The target was a bacterial methylmalonyl-CoA epimerase.

Target sequence: MIKKLEHVGVLVKDFESSVMRFEKTLGLKLADIESVDVQGVTNKVAFFPIGDTEIELIYTTATTGLVADYIRERGEGIHHLAFEVTDIDKYYEELKERGVKFLWDGVVPGSRGTRVFFFAPEEFNGVYVEILEKYD

Starting minibinder sequence: NDKKKKDRQVRKMVRSMIKEFLKQMKKKGLKKLDDKTVKKIANFLENEMMSVYKYKRKKNGKLSKKELKEFAIKVMAQAFSQFLILLA

Computed backbone of the complex, before any changes:
Amino acid sequence: MIKKLEHVGVLVKDFESSVMRFEKTLGLKLADIESVDVQGVTNKVAFFPIGDTEIELIYTTATTGLVADYIRERGEGIHHLAFEVTDIDKYYEELKERGVKFLWDGVVPGSRGTRVFFFAPEEFNGVYVEILEKYD
Amino acid sequence: NDKKKKDRQVRKMVRSMIKEFLKQMKKKGLKKLDDKTVKKIANFLENEMMSVYKYKRKKNGKLSKKELKEFAIKVMAQAFSQFLILLA
Repeated sequence: MIKKLEHVGVLVKDFESSVMRFEKTLGLKLADIESVDVQGVTNKVAFFPIGDTEIELIYTTATTGLVADYIRERGEGIHHLAFEVTDIDKYYEELKERGVKFLWDGVVPGSRGTRVFFFAPEEFNGVYVEILEKYD
Repeated sequence: NDKKKKDRQVRKMVRSMIKEFLKQMKKKGLKKLDDKTVKKIANFLENEMMSVYKYKRKKNGKLSKKELKEFAIKVMAQAFSQFLILLA
């Protein structure tokens, strides 16, 4: 069912210096940066592939909301673990029938050809867990 | 039971604002999403905005109608942007 740990999301407060440290000090290859602006709120994600897994460095200028609250309350660091599955719709429905709680209802499109859902953090001791399936 | 009535009024205003916001986003990328997925996004945004509203109300007390509208406008962009982060 779970195929692999597909990526780890890491929240950072200073995007440029954090990207430099992961690239220069750890020697990771920066594959891409995505930047999105929603009415003055800027998100940036840097992608560092490592074998079959990936590190995502995540930055936002948001001051309220789920991620902004996470940074305020818990600080920088690992935010979520993402696992790849086969047949994400079946996986989701079986969990839902068992009464598992989710961050939102249903499977939605993610970036870069994925479909995703998140568990509610209370399901995993406050750890955000993402499930995805790739569609190429 | 003024608190429950106020929450229903705020939720109705928030729903209306989310519908208009998603209409405006449709021309940028939401065209690729079916109506079922758009509804899931709207429900997520509503829940996030109501959660922030309830926190603000407890911290700052009652908000005027003008303040509620200004609050909702301010928060919606942030809630949507953070939904997009989680999809990355």

All structures and binding changes described here were predicted by computation, and none was observed experimentally.

The first design combined Glu48Gln, Phe83Leu and Leu87Met in the binder and was computed to be unfavorable. In the parent, Glu48 on the second helix lay against target Leu66, while Phe83 and Leu87 on the third helix both met target Trp104. The variant could not be placed reliably. Weaker packing around the tryptophan is a possible cause, but no single mutation could be blamed.

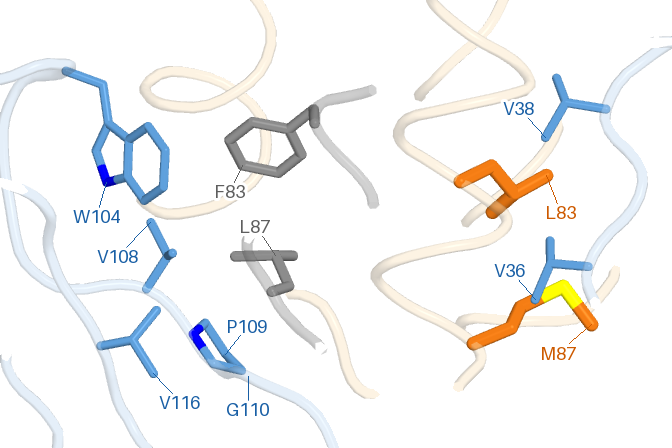
Leu87Met and Phe83Leu overlaid on the parent's pose near target Trp104, Val108 and Val116, with old side chains in gray, new ones in orange and target residues in blue. In every panel, a dashed line is a polar contact in that particular model; the description keeps to bonds found in a majority of the models.

With Ser81Gln, the modelled interface deteriorated. The binder's serine had sat against target Val38 and Val41, its backbone hydrogen-bonded to target Asn43. No dependable pose emerged for the glutamine, which may have been too long for so close an approach.

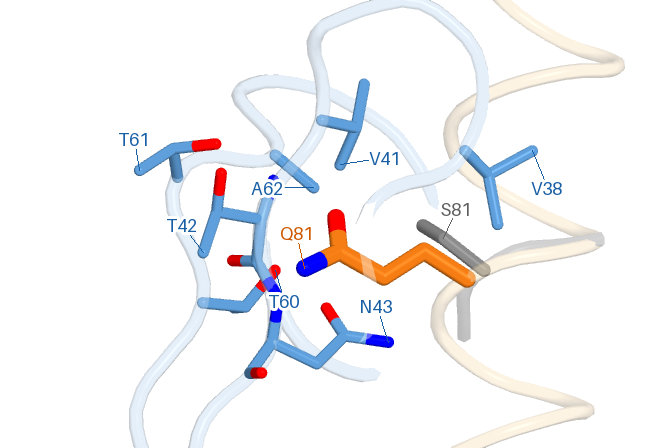
Ser81Gln overlaid on the parent's pose, with target Val38, Val41 and Asn43.

Leu86Glu was computed to be unfavorable. The leucine had rested on target Trp104 and Phe118, and without it the binder's position became uncertain. A carboxylate would presumably pay heavily for giving up water to sit between those aromatic rings.

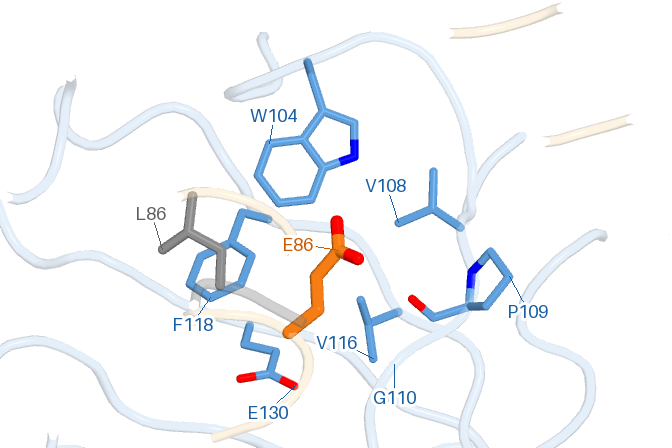
Leu86Glu with target Trp104, Val116 and Phe118.

Pairing Gln78Phe with Leu86Tyr made the modelled interface deteriorate. Binder Gln78 had touched target Ala62 and hydrogen-bonded to both the backbone and side chains of target Thr63 and Thr64, bonds a phenyl ring cannot make. Tyrosine also brought bulk and a hydroxyl to the leucine's aromatic site. Either could explain the lack of a well-defined complex.

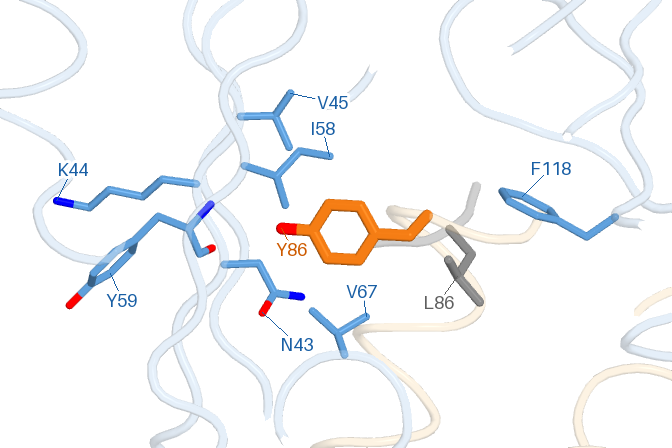
Leu86Tyr overlaid on the parent's pose, with target Val45, Ile58, Val67 and Phe118.

A design carrying Leu33Thr, Gln78Phe and Ala88Leu was computed to be unfavorable. Binder Leu33, in a loop, had covered target Pro109, and the terminal Ala88 had only grazed the target around Val45 and Glu56. The pose was unresolved, so the cost of removing the hydrogen bonds of Gln78 could not be separated from the other changes.

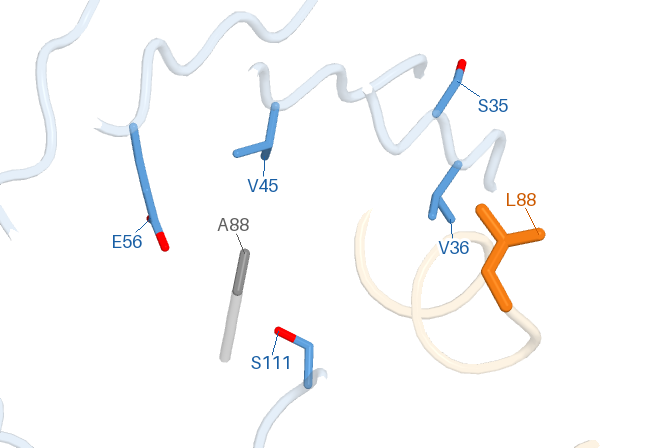
Ala88Leu overlaid on the parent's pose, with target Val45, Glu56 and Ser111.

Ala77Pro improved the modelled interface and became the parent. In the binder's third helix, the alanine had scarcely reached target Val38 and Gln39, whereas the proline ring packed against both. Binder Gln82 also gained contact with target Leu66, while Ser81 lost contact with target Val38. Proline often disrupts a helix, but here its compact ring apparently filled space that alanine left open.

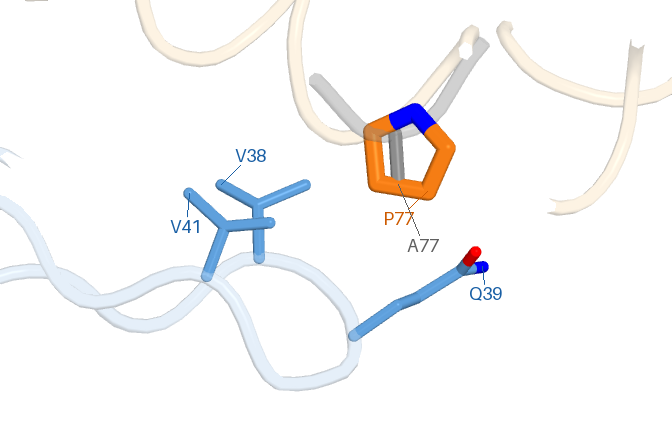
Ala77Pro with target Val38, Gln39 and Val41.

On this parent, Gln78Asn was computed to be unfavorable, and the variant had no reliable placement. Asparagine keeps the amide but is one methylene shorter. In these surroundings, that may have made the glutamine's hydrogen bonds to target Thr63 and Thr64 harder to maintain.

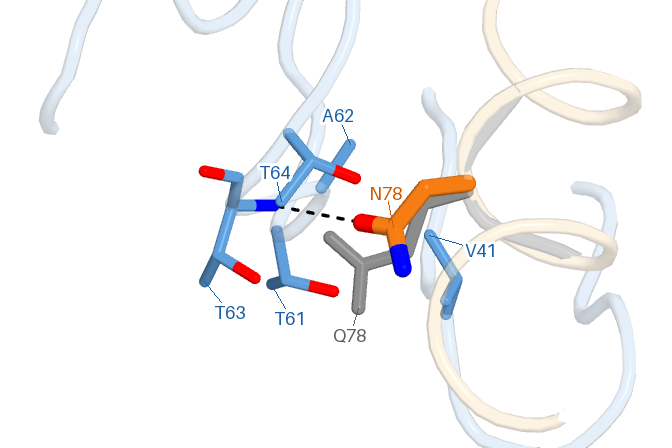
Gln78Asn with target Ala62, Thr63 and Thr64.

When Ser81Gln was tried in the proline-containing parent, the modelled interface deteriorated sharply. The serine now touched target Val41 and hydrogen-bonded to target Asn43 through its side chain. Glutamine again left the pose undefined, supporting the idea that this position had little room to spare.

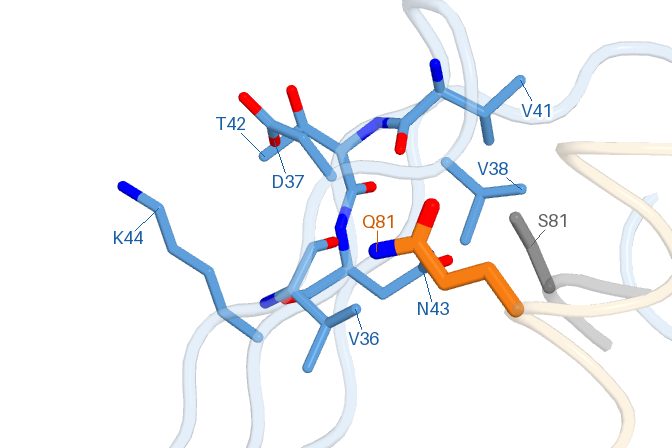
Ser81Gln overlaid on the parent's pose, with target Val38, Val41 and Asn43.

Phe83Tyr together with Ile85Thr was computed to be strongly unfavorable. Binder Phe83 had leaned on target Trp104, and Ile85 on the target's strand residues Asn43, Ile58 and Thr60. Both mutations introduced hydroxyls where nonpolar side chains had packed, and threonine also removed volume. No convincing complex remained to show which mattered more.

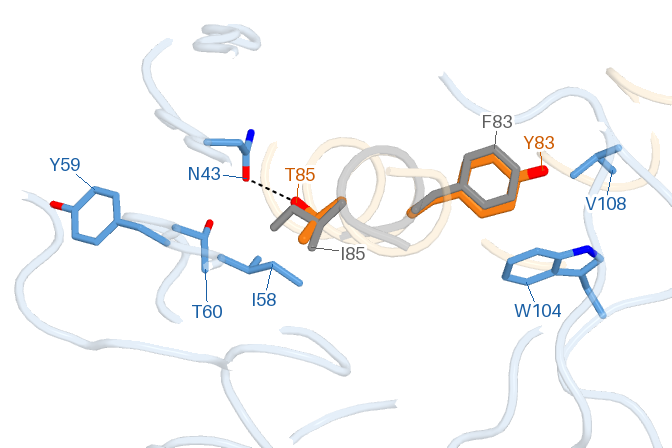
Ile85Thr and Phe83Tyr with target Asn43, Ile58, Thr60 and Trp104.

The modelled interface deteriorated with Phe21Leu, in the binder's first helix. Phenylalanine had covered target Val38 and Gln39, but leucine merely brushed Gln39. Although binder Ser81 regained target Val38, Gln82 lost its packing on target Leu66 and its hydrogen bonds to the backbone of target Thr64 and Leu66. The larger ring may therefore have helped seat the whole binder.

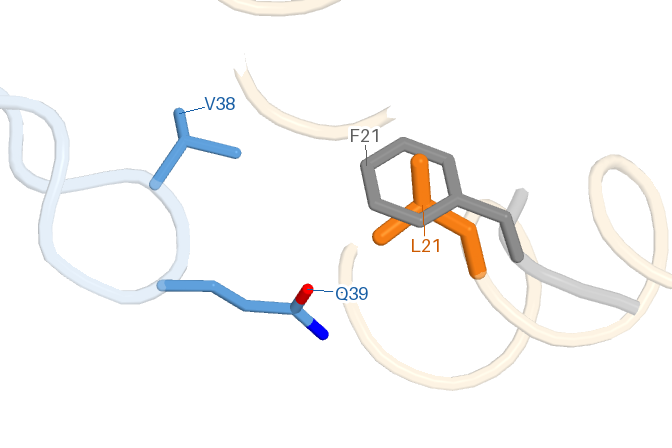
Phe21Leu with target Val38 and Gln39.

Pro77Leu, Phe80Ile and Leu86Lys together were computed to be highly unfavorable, with no trustworthy pose. The first two altered the binder's packing on target Val38, and the third put a charge where leucine had met target Trp104 and Phe118. The earlier glutamate result made that charge a suspect, though this design did not isolate it.

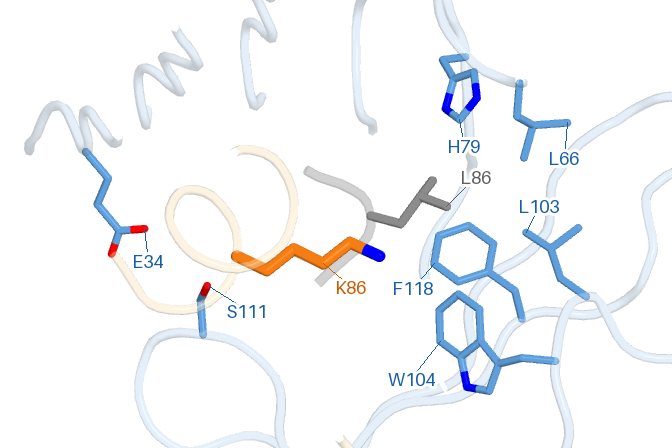
Leu86Lys overlaid on the parent's pose, with target Leu103, Trp104 and Phe118.

Leu86Met alone was computed to be unfavorable. Methionine kept target Trp104 and Phe118 and extended to target His79 and Tyr128, while binder Leu87 picked up target Val108. These added contacts did not explain the decline.

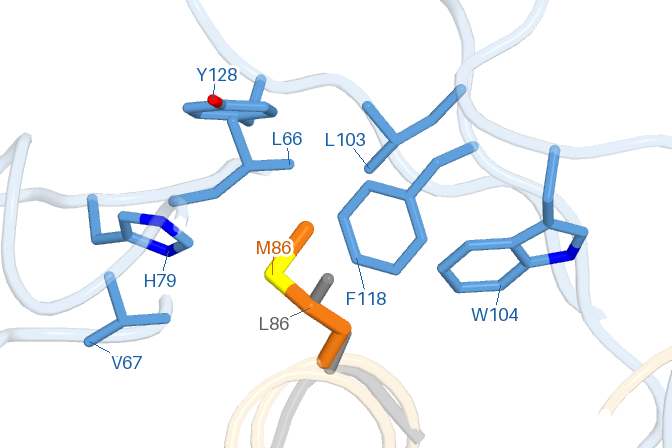
Leu86Met with target His79, Trp104, Phe118 and Tyr128.

With Ser51Lys, Leu87Ile and Ala88Ser, the modelled interface improved, and all three were carried forward. Binder position 51 made no persistent target contact before or after. Ile87 kept target Trp104 and the backbone-to-backbone hydrogen bond with target Ser111, lost the bond to that serine's side chain, and added packing on target Gly110 and Val116. Ser88 only skimmed target Val45, against which the alanine had packed in this parent. Elsewhere, binder Phe44 gained contact with target Leu66 as Gln82 lost it. A better fit of the branched isoleucine is plausible, but it was not tested alone.

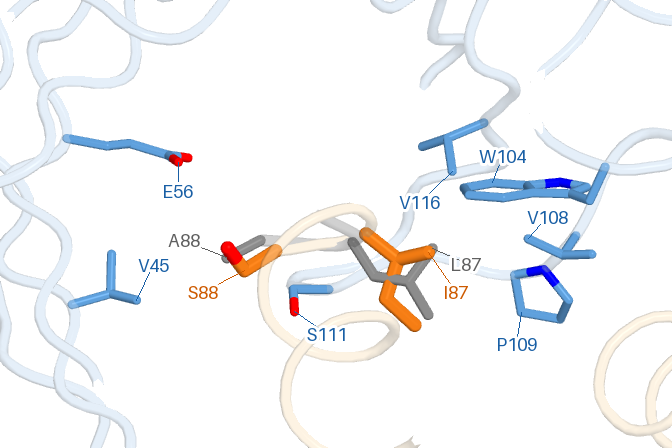
Leu87Ile and Ala88Ser with target Val45, Trp104, Ser111 and Val116.

Lys40Ile was computed to be favorable and gave the next parent. The lysine, on the binder's second helix, had lain along target Asp105, Gly106 and Val108 and hydrogen-bonded to the backbone of target Val107. Isoleucine gave up that bond, kept the packing and added target Trp104. Binder Met25 also reached target Gln39, while Ser81 lost its backbone bond to target Asn43. Nonpolar contact with this target loop seemed worth more than an exposed hydrogen bond.

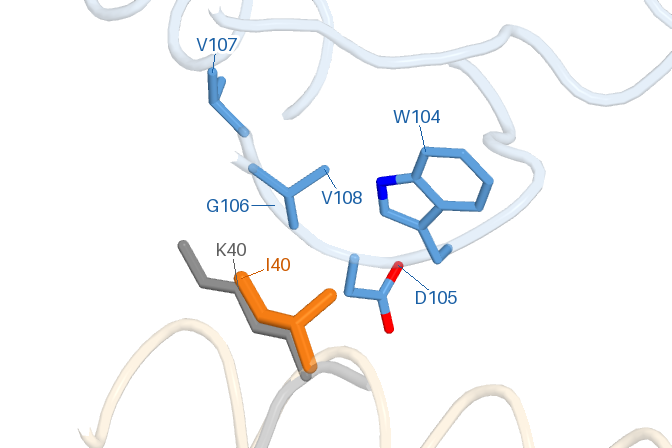
Lys40Ile with target Trp104, Asp105, Gly106, Val107 and Val108.

The modelled interface improved when Gln78Asn was combined with Gln82Asp, and the pair was retained. Binder Asn78 kept target Ala62 and the bonds to the backbone of target Thr63 and Thr64, losing a bond to the Thr63 side chain but gaining packing on Thr64. Binder Asp82 packed on target Gly65, Leu66 and Val67 and hydrogen-bonded to the backbone of the latter two, giving up the glutamine's reach to target Ala62, Thr64 and Ala68. Binder Ser81 recovered its backbone bond to target Asn43, Leu86 gained target Leu103, and Met25 lost target Gln39.

Target Leu66 and Val67 begin a helix, where free backbone NH groups and the helix dipole suit a carboxylate, so Asp82 probably acted as a cap. Gln78Asn had been unfavorable alone in an earlier parent. The two shorter side chains may have fitted well together, or the aspartate or intervening mutations may have offset its cost.

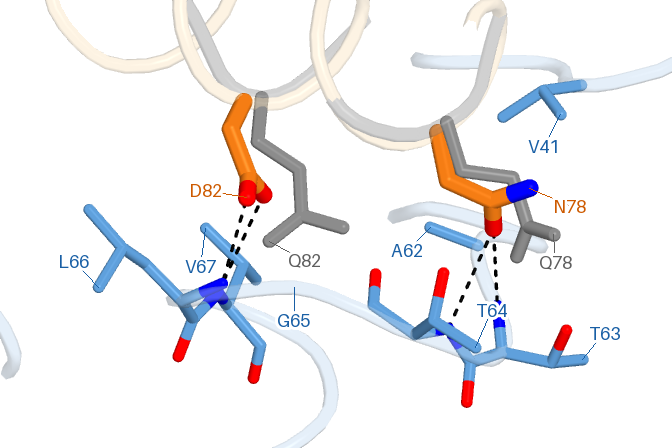
Gln82Asp and Gln78Asn with target Thr63, Thr64, Gly65, Leu66 and Val67.

Asn47Lys left the modelled interface about as good as before and was not kept. The asparagine, on the binder's second helix, had no lasting target contact, whereas lysine hydrogen-bonded to the backbone of target Leu103. Binder Ile87 gained contact with target Gly110, and Ser81 lost target Val41. A peripheral bond from a flexible side chain may simply have been worth little.

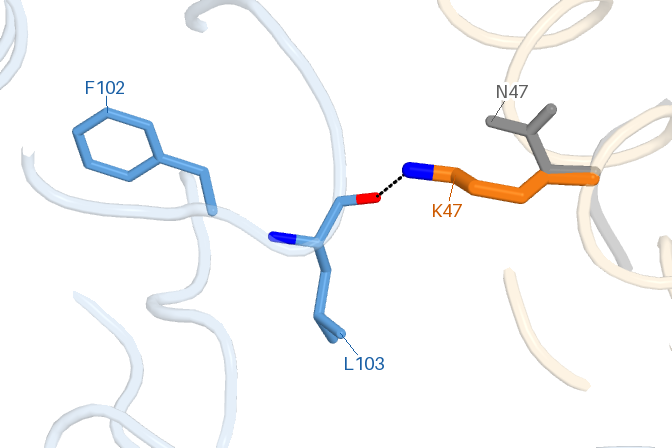
Asn47Lys with target Phe102 and Leu103.

In this parent, Leu86Met was computed to be roughly neutral, and leucine stayed. Methionine preserved the contacts with target Leu103, Trp104 and Phe118 and added target Leu66 and His79. As before, longer reach brought no predicted benefit, perhaps because ordering a more flexible side chain carries its own cost.

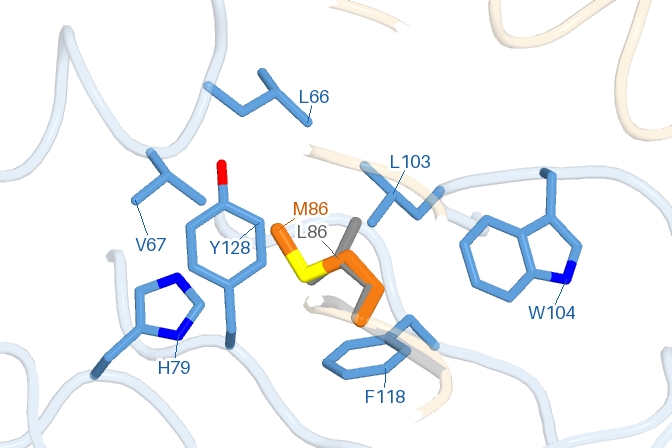
Leu86Met with target Leu66, His79, Leu103, Trp104 and Phe118.

Combining Lys31Tyr with Leu86Met made no appreciable difference to the modelled interface, so the parent stood. The binder's loop lysine had not engaged the target consistently, but tyrosine packed on target Pro109 and hydrogen-bonded to its backbone. Met86 made the same contacts as in the preceding design, plus target Tyr128. Binder Gln24 also bonded to target Gln39, and Ile87 touched target Gly110. Why these gains yielded nothing was unclear.

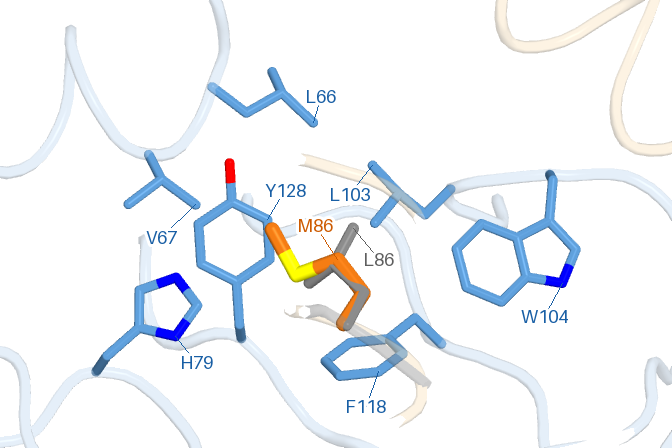
Leu86Met with target Leu66, His79, Trp104, Phe118 and Tyr128.

Under Ile40Leu, Glu48Gln and Ile87Met, the modelled interface deteriorated markedly. Binder Leu40 kept target Gly106 and Val108 but lost Trp104 and Asp105. Binder Met87 lost its packing on target Trp104 and Val116, retaining only the backbone-to-backbone bond with target Ser111. Gln48 still touched target Leu66, while binder Ser81 lost target Val41 and its backbone bond to target Asn43. The retreat from the target's tryptophan was the likeliest cause, although the mutations were not separated.

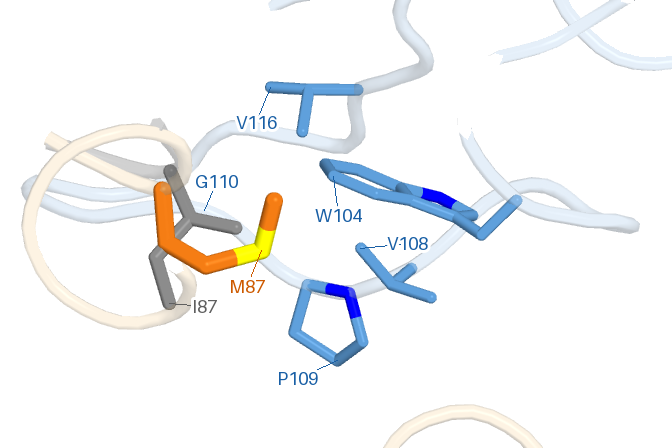
Ile87Met with target Trp104, Val108 and Val116.

The best design overall was the one produced by Gln78Asn and Gln82Asp, which also carried Lys40Ile, Ser51Lys, Ala77Pro, Leu87Ile and Ala88Ser. Its interface was confidently modelled and computed to be far more favorable than the starting one.

Final minibinder sequence: NDKKKKDRQVRKMVRSMIKEFLKQMKKKGLKKLDDKTVKIIANFLENEMMKVYKYKRKKNGKLSKKELKEFAIKVMPNAFSDFLILIS

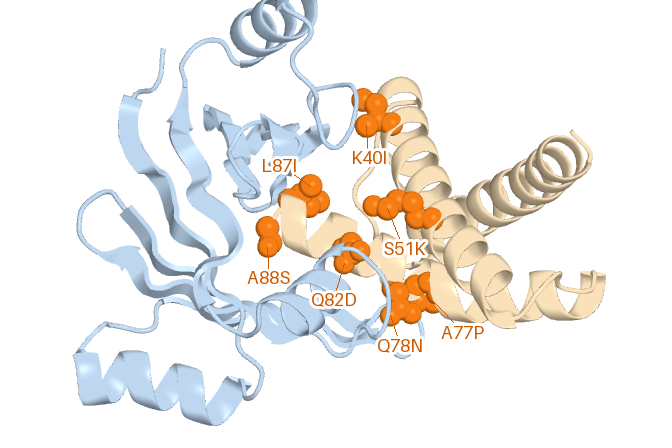
The whole final complex, with the target in pale blue, the binder in pale orange and side chains that differ from the start as orange spheres.

For this target, the predictions favored an interface carried mainly by the binder's third helix, with support from the second. Target Trp104 and its neighbors were best covered by nonpolar side chains: isoleucine at binder positions 40 and 87, phenylalanine at 44 and 83, and leucine at 86, which also met target Phe118. Binder Ile85 packed on the target's strands, while Phe21, Pro77 and Phe80 gathered around target Val38. The favored polar groups were short, with binder Ser81 at target Asn43, and Asn78 and Asp82 together bonding to the target backbone from Thr63 to Val67.

The predictions argued against charge at binder position 86, a long side chain such as glutamine at 81, a smaller one such as leucine at 21, and changes that pulled packing away from target Trp104. Phenylalanine at 78 and added hydroxyls at 83 and 85 appeared only in unfavorable combinations, so they remained suspect without being individually implicated. Extra contacts from binder Tyr31, Lys47 or Met86 brought no predicted gain in binding.